# Review of a minibinder for a Streptomyces RICIN domain protein

The target was a RICIN domain-containing protein from an unclassified Streptomyces, possibly a single domain of it.

Target sequence: MTLTSKIRRLAAAGAATLAVAATSLVGATSASAEVTYPGYKLPNHQTGLCLEASGEGTTAGTAVTQWRCESGSLHQLWYASHNAYGQPILINSYSGLCLDISGASKSAGARLILWHCNNGWNQVWTEQNLAYVNPTTGHAVDVPGGTDVWGTQMIAYPFNGRANQLWGSYPSTGW

Starting design: DDDDDDSGLTREEKREKRKAFMKEFKVFDKAHKFYLKNYDKMSDEIKALFQEAFAKVHKKKREVYA

Computed backbone of the complex, before any changes:
């Protein structure tokens, strides 16, 4: 099966048809990669608020904000994956979009959004001692000024290890 | 997000729906990796078709885990 033929099959499919096409593409399924599903919450260690897709947005450009942690809210759930270079990316469970530094800005304070996953360096996030750090810039996912205001948009800011840059690690008893 | 309104399902029916979706999601994960691996070889039109399909998978995820 040629690459063009595989793309055409996948592109024409809904979720159920993707299942059939991918089974054909892969053959026998080996024992699993561990996809954590439905995802995990990322509460901030300074504010106690959860990283989220603002307004339950599902479109590219949706702001990434902090909000009160809510049981059962997929827009506050995230899962890790890898891009074509094996670099770690972070995907919002609500939309399937990647955490992204807006405009690929290298400036401190660049805003964080959700965008289509695209192998860009500005979508790479390594987990370092509870921080999520972009290796190209050294910038971490940061609550600006450590503010506890709900709805505040997250930024990329030089890693400093302070609590407003630390996320997760709490065992979740629910999603 | 309660727009999928599965409130009438039994616990067993929800479990079976989620199990079936997990099989689909494993397929999505492989398709997503294929899409990223071939991203630079795709036209904007083909990229958009994949992105639309991925959005549909996550819409189903929202319905399954509501």

Every structure and outcome here was computed, and none rests on a binding measurement.

The 66-residue starting design lay against the target with two helices. In the first, Met22 and Phe25 rested on target Tyr37, while Tyr35, Leu36 and Tyr39 met the target loop from Cys117 to Asn119. In the second, Ile46 and Phe50 touched target Ile7, and His58, Lys61 and Arg62 engaged the target segment from Ser93 to Gly96.

Each mutant was built from and compared with the reference, the best design up to that point.

## 1. Positions 1, 18 and 58

Carrying histidine in place of Asp1, proline in place of Arg18 and methionine in place of His58, the complex was predicted to be less stable than the reference. Position 1 made no lasting contact either way. Pro18 gave up target Trp175, and Met58 kept target Ser95 and Gly96 but lost the hydrogen bond to Tyr79. The pose shifted, perhaps partly because proline disrupts helices.

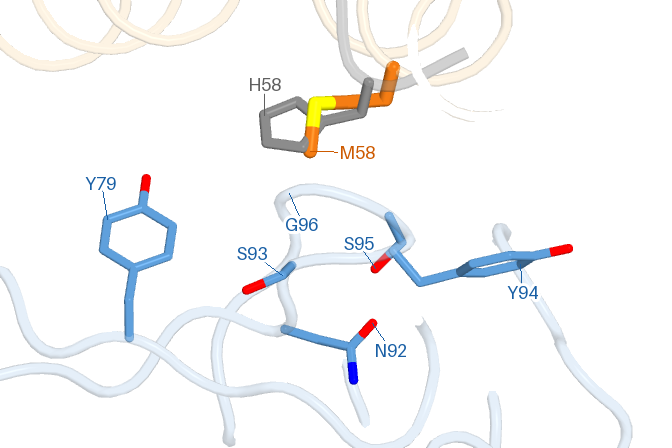
Methionine (orange, new) in place of His58 (gray, old), with target Tyr79 and Asn92 to Gly96 in blue. These views use one predicted model apiece and draw its polar contacts as dashes; a bond that most other predictions lack is treated as absent in the text.

## 2. Positions 29 and 58

With methionine in place of Asp29 and phenylalanine in place of His58, predicted binding improved. Met29 found no steady partner. Phe58 traded the hydrogen bond for packing across target Tyr79 and Ser93 to Gly96. A flat, nonpolar ring plausibly suited this backbone-rich surface, although the edits were not separated. This mutant became the reference.

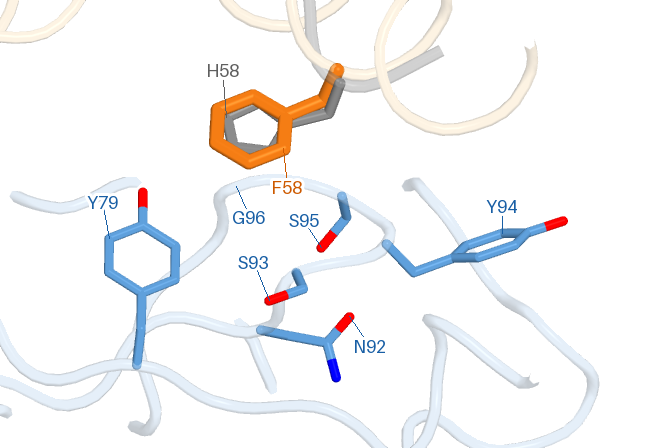
Phenylalanine in place of His58, beside target Tyr79 and Asn92 to Gly96.

## 3. Positions 30 and 62

For glutamate in place of Lys30 and lysine in place of Arg62, the predicted outcome was a large loss of affinity. Glu30 only grazed target Thr29. Arg62 had touched target Leu74 and hydrogen-bonded to the Tyr94 backbone. Lys62 still bonded to Tyr94 but lost both of those contacts, suggesting that arginine's longer, broader tip mattered.

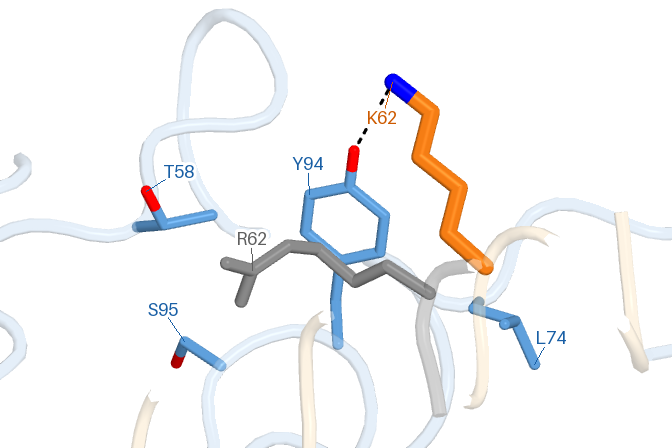
Lysine in place of Arg62, near target Thr58, Leu74, Tyr94 and Ser95.

## 4. Positions 33 and 57

With arginine in place of Lys33 and leucine in place of Val57, the modelled binder held the target far less firmly. Lys33 had rested on target Ala31, and Val57 on target Ala15. Larger side chains may have crowded these contacts, but the mutant could not be placed reliably.

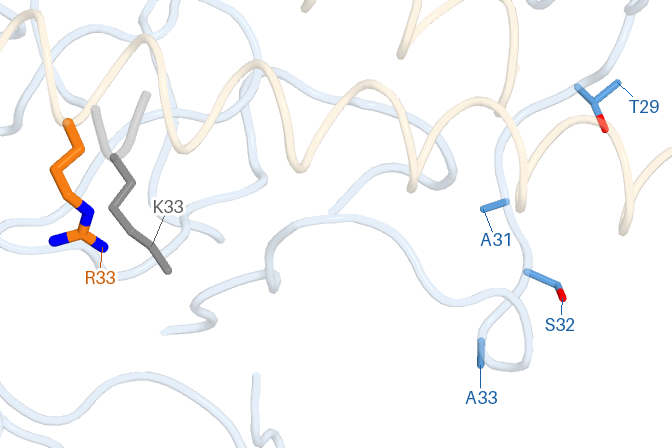
Arginine in place of Lys33, near target Thr29 and Ala31 to Ala33.

## 5. Positions 31, 51 and 65

Predicted binding after serine in place of Ala31, arginine in place of Gln51 and phenylalanine in place of Tyr65 was far worse than that of the reference. The original residues had met target Ala19, His116, and Tyr37 with Leu74, respectively. Phenylalanine lacked the hydroxyl for Tyr65's hydrogen bond to target Tyr37, but with the pose uncertain, no edit could be singled out.

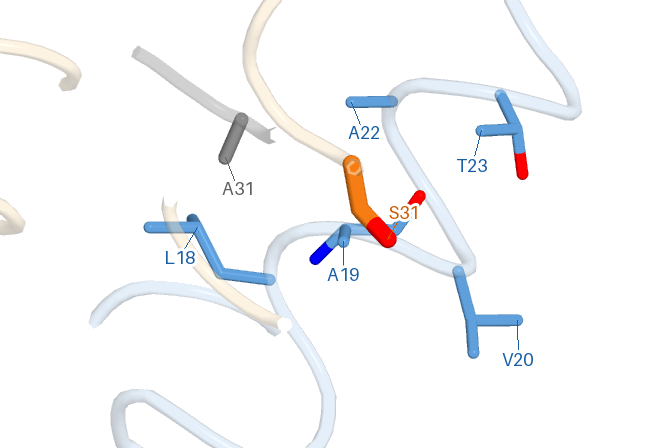
Serine in place of Ala31, overlaid on the earlier pose near target Leu18 to Val20, Ala22 and Thr23.

## 6. Positions 27 and 31

Carrying glutamine in place of Val27 and glycine in place of Ala31, the modelled complex appeared far less stable, with no dependable arrangement. Both original residues had packed against target Ala19. The edits thinned that nonpolar patch, and glycine may also have loosened the helix.

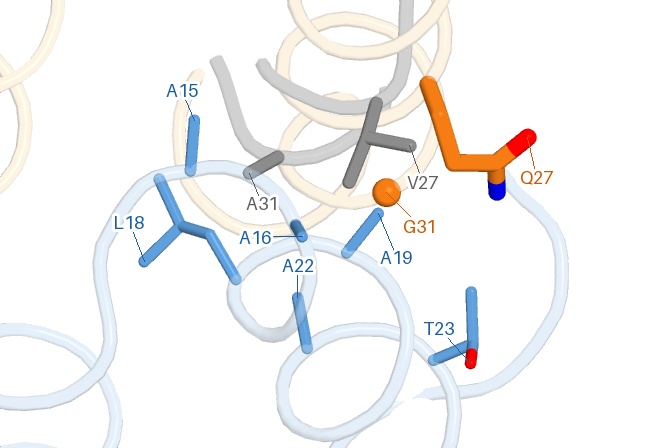
Glutamine in place of Val27 and glycine in place of Ala31, overlaid on the earlier pose around target Ala15, Leu18 and Ala19.

## 7. Positions 56 and 58

The mutant with valine in place of Lys56 and methionine in place of Phe58 was severely impaired in predicted binding, and its placement was doubtful. Lys56 had merely brushed target Ala11, whereas Phe58 had covered target Tyr79 and Ser93 to Gly96. Exchanging that ring for a flexible chain seemed the likelier cause.

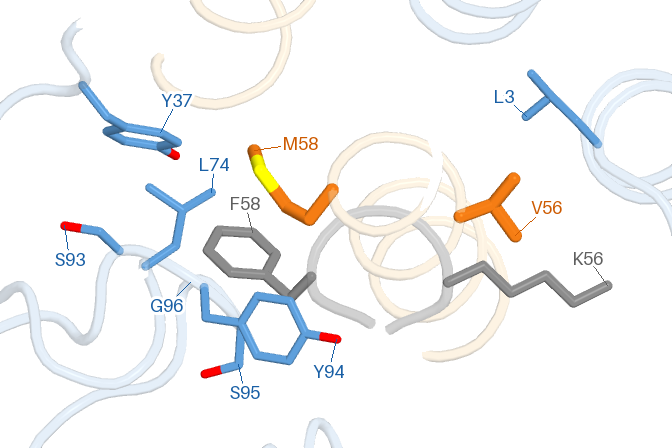
Methionine in place of Phe58 and valine in place of Lys56, with target Leu3, Tyr37, Leu74 and Ser93 to Gly96.

## 8. Positions 34, 49 and 65

Alanine in place of both Phe34 and Leu49, with phenylalanine in place of Tyr65, brought a steep predicted loss of affinity. No reliable pose emerged. Phe34 had lain on target Val26, and Leu49 on target Ile7 and Arg8. Alanine was probably too short to keep those contacts, and the hydroxyl at 65 was also gone.

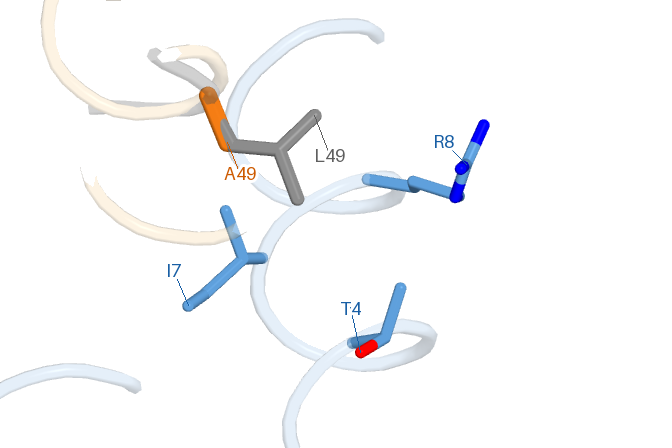
Alanine in place of Leu49, overlaid on the earlier pose beside target Thr4, Ile7 and Arg8.

## 9. Positions 34, 39 and 58

With asparagine in place of Phe34, phenylalanine in place of Tyr39 and isoleucine in place of Phe58, the binder was expected to hold far less firmly. The original rings had met target Val26, Asn118 and the patch around Ser95, respectively. Polar asparagine and branched isoleucine were likely poor stand-ins for flat rings, though the model was too uncertain to show this.

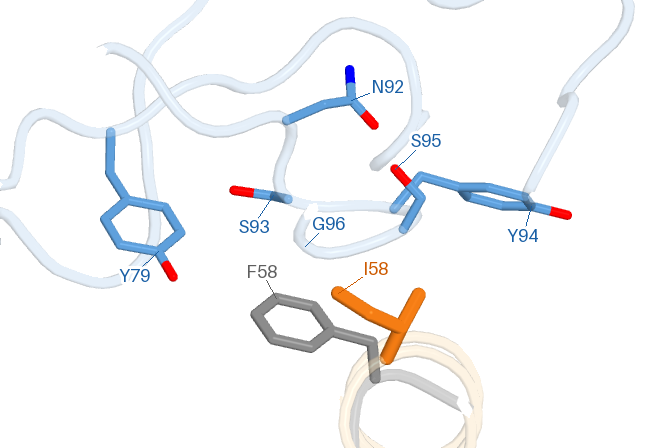
Isoleucine in place of Phe58, overlaid on the earlier pose by target Tyr79 and Asn92 to Gly96.

## 10. Positions 28 and 50

After leucine in place of Phe28 and histidine in place of Phe50, computed binding fell far below that of the reference. Leu28 lost a faint contact with target Tyr79, and His50 left target Ile7, perhaps being too polar for that aliphatic partner. The binder shifted, drawing Phe21 and Phe25 off target Tyr37.

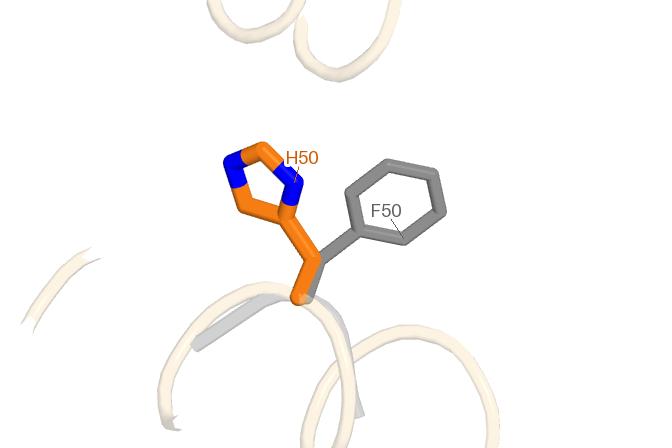
Histidine in place of Phe50, with the old binder overlaid on the new pose and no target residue near enough to draw.

## 11. Positions 36, 40 and 53

Carrying isoleucine in place of Leu36, leucine in place of Asp40 and tyrosine in place of Ala53, the complex was predicted to be much less stable. Leu36 had fitted against target Cys117 to Asn119, Asp40 had skimmed target Tyr85, and Ala53 had touched target Leu18. Altered branching at 36 or bulk at 53 could have interfered, but no trustworthy pose was available to tell.

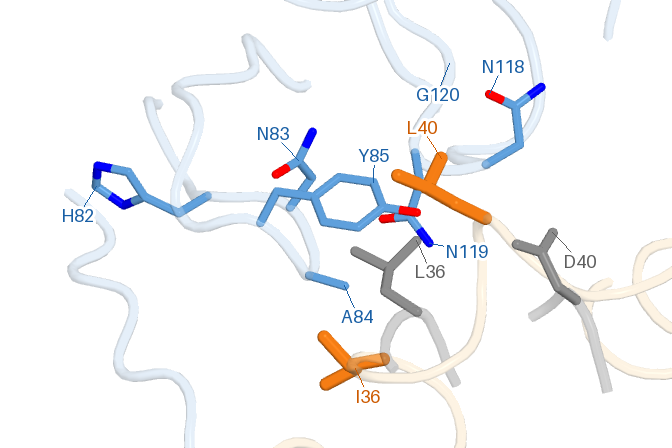
Isoleucine in place of Leu36 and leucine in place of Asp40, overlaid on the earlier pose near target Tyr85, Asn118 and Asn119.

## 12. Positions 53, 61 and 65

With lysine in place of Ala53, methionine in place of Lys61 and phenylalanine in place of Tyr65, predicted binding was badly impaired and the placement unresolved. Lysine put a long, charged chain where alanine had met target Leu18. The other edits removed the groups that had hydrogen-bonded to target Ser93 and Tyr37. Their separate effects were unknown.

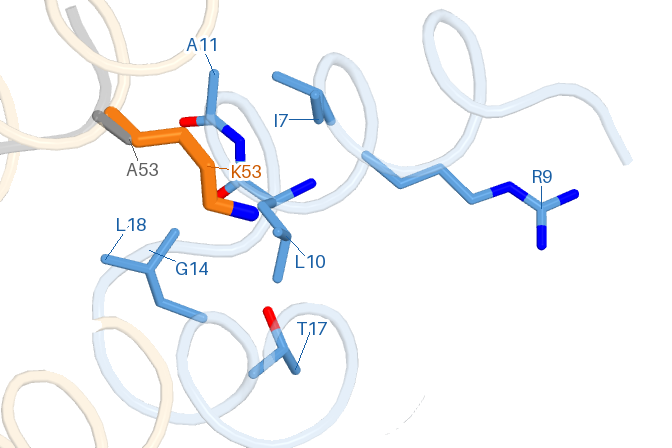
Lysine in place of Ala53, overlaid on the earlier pose near target Leu10, Ala11, Gly14 and Leu18.

## 13. Positions 58 and 65

For histidine in place of Phe58 and phenylalanine in place of Tyr65, the prediction was a large drop in affinity, without a credible pose. Restoring histidine may have weakened packing over target Ser93 to Gly96. The starting design had accommodated histidine, however, so losing Tyr65's bond to target Tyr37 may also have counted.

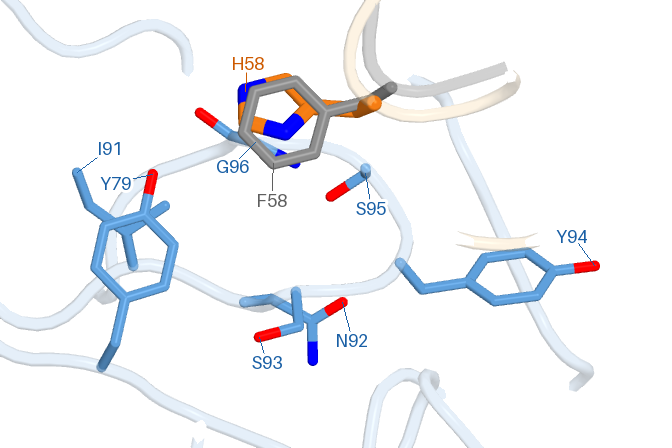
Histidine in place of Phe58, overlaid on the earlier pose beside target Tyr79 and Ile91 to Gly96.

## 14. Positions 16, 46 and 61

With alanine in place of Glu16, glutamate in place of Ile46 and methionine in place of Lys61, the modelled binder held the target more firmly. Position 16 stayed clear of the interface. Glu46 kept target Ile7, reached Leu3 and hydrogen-bonded to Thr4, plausibly because it combined a nonpolar stem with a polar tip. Met61 lost lysine's packing on target Tyr37 and its bond to Ser93, which it now only brushed.

As the pose shifted, Met29 took over from Phe58 on target Tyr79, and Ala53 left target Leu18. No edit was isolated, and all three passed into the new reference.

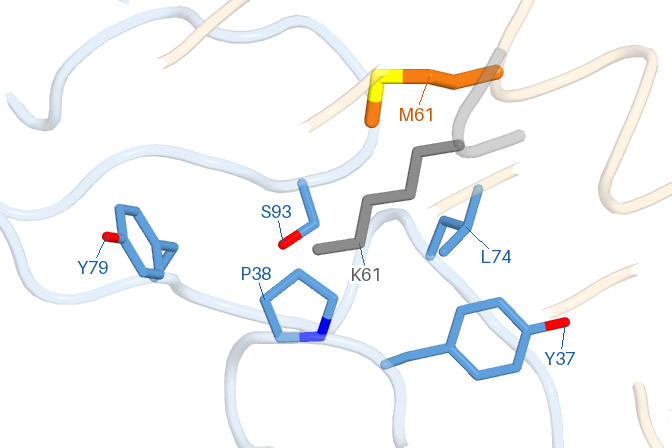
Methionine in place of Lys61, among target Tyr37, Pro38, Leu74, Tyr79 and Ser93.

## 15. Positions 32 and 61

Predicted binding after phenylalanine in place of His32 and leucine in place of Met61 was far worse than that of the reference. Phe32 kept target Cys117 and added Ile91, while Leu61 packed against target Pro38 and Ser93. The pose moved, and these added contacts did not explain the loss.

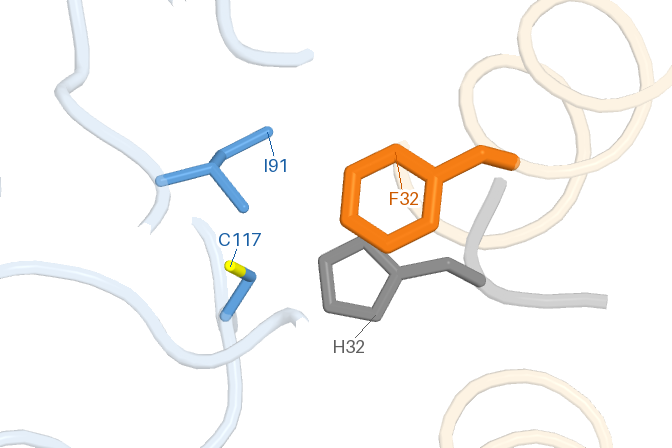
Phenylalanine in place of His32, beside target Ile91 and Cys117.

## 16. Positions 61 and 65

Carrying leucine in place of Met61 and phenylalanine in place of Tyr65, the computed complex appeared less stable. In a shifted pose, Leu61 lay on target Tyr37, and the ring at 65 moved from target Leu74 and Trp175 to Val35, Thr36 and Tyr37. The original seat may have been more favorable, though either edit could have caused the move.

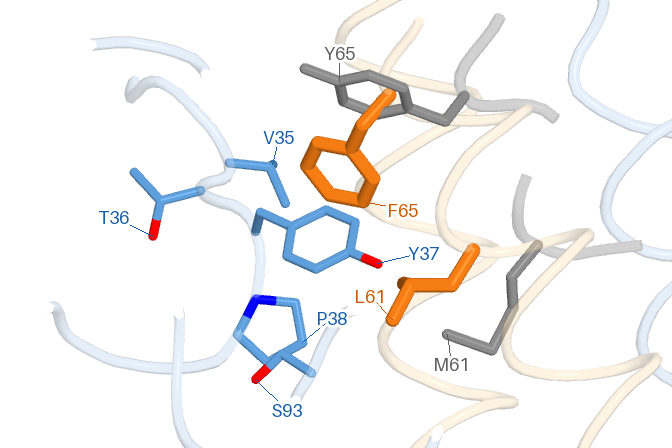
Phenylalanine in place of Tyr65 and leucine in place of Met61, with the old binder overlaid on the new pose near target Val35 to Pro38 and Ser93.

## 17. Positions 25 and 58

The mutant with tryptophan in place of Phe25 and glutamate in place of Phe58 was sharply impaired in predicted binding and could not be positioned with confidence. Tryptophan may have been too large for Phe25's seat on target Pro38 and Tyr79. Glutamate probably placed an unpaired charge where the ring had covered target Ser93 to Gly96.

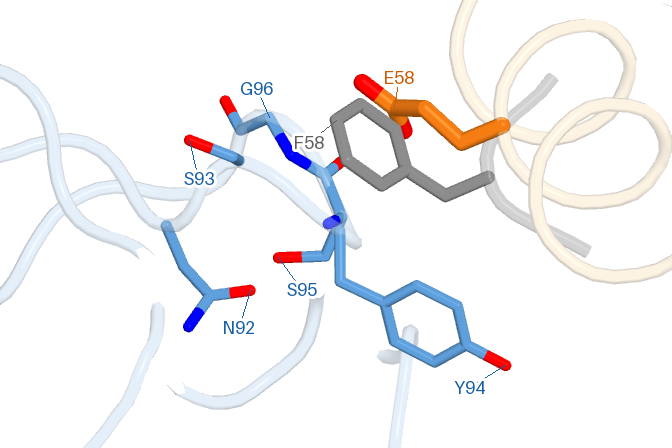
Glutamate in place of Phe58, beside target Asn92 to Gly96.

## 18. Positions 21, 46 and 62

Tyrosine in place of both Phe21 and Glu46, with leucine in place of Arg62, gave a large predicted loss of affinity. Tyr21 gained a hydrogen bond to the target Ser93 backbone but left Tyr37. Tyr46 lost target Leu3, Thr4 and Ile7, and Leu62 touched target Tyr94 without bonding to its backbone. The pose shifted, and the lost contacts presumably outweighed the gains.

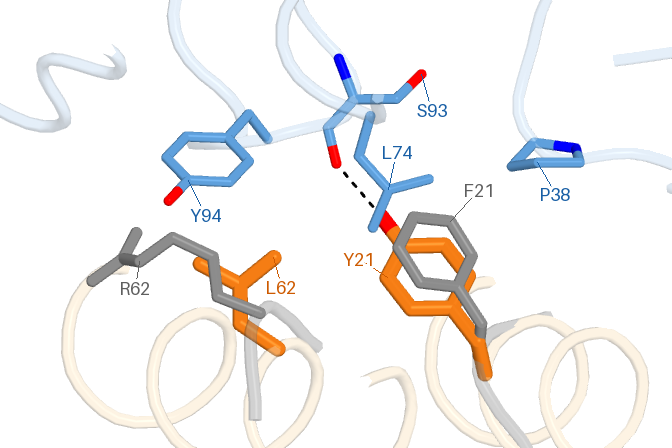
Tyrosine in place of Phe21 and leucine in place of Arg62, with the old binder overlaid on the new pose near target Pro38, Leu74, Ser93 and Tyr94.

## The best design

Mutant 14 was the best overall, with a confidently modelled interface and far better predicted binding than the start. It carried Met29 and Phe58 from mutant 2, plus Ala16, Glu46 and Met61.

Final sequence: DDDDDDSGLTREEKRAKRKAFMKEFKVFMKAHKFYLKNYDKMSDEEKALFQEAFAKVFKKMREVYA

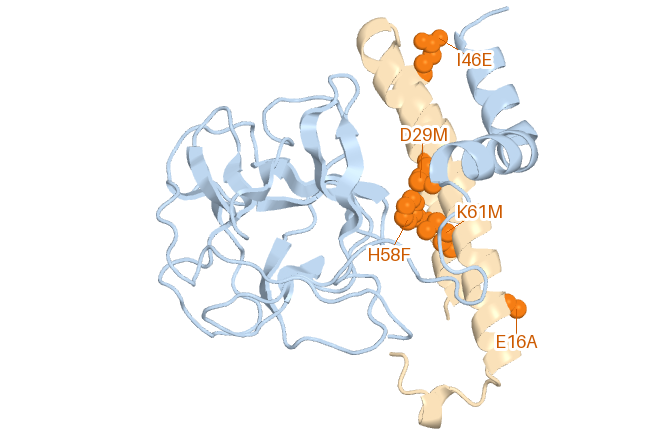
The final complex, with the target pale blue, the binder pale orange and side chains that differ from the start as orange spheres.

## What the target wants from a binder

The predictions favored phenylalanine at binder position 58, over target Ser93 to Gly96, and arginine at 62, bonding to the target Tyr94 backbone. Nearby, Phe21, Met22, Phe25 and Met29 gave nonpolar cover to target Tyr37, Pro38, Leu74 and Tyr79, while Tyr65 rested on target Leu74 and Trp175.

At the target's N-terminal helix, they favored nonpolar rings at binder positions 34 and 50, against target Leu10 and its neighbors, and glutamate at 46, bonding to target Thr4. Binder His32, Tyr35, Leu36 and Tyr39 held the target loop from Cys117 to Asn119, with backbone hydrogen bonds involving Tyr35 and Leu36.

The predictions disfavored replacing Phe58 or Arg62, removing Tyr65's hydroxyl, putting leucine at 61, enlarging Ala53, and making positions 34 or 50 small or polar. Added nonpolar contact alone did not ensure a predicted gain. Because every mutant combined edits, each of these preferences remained an inference.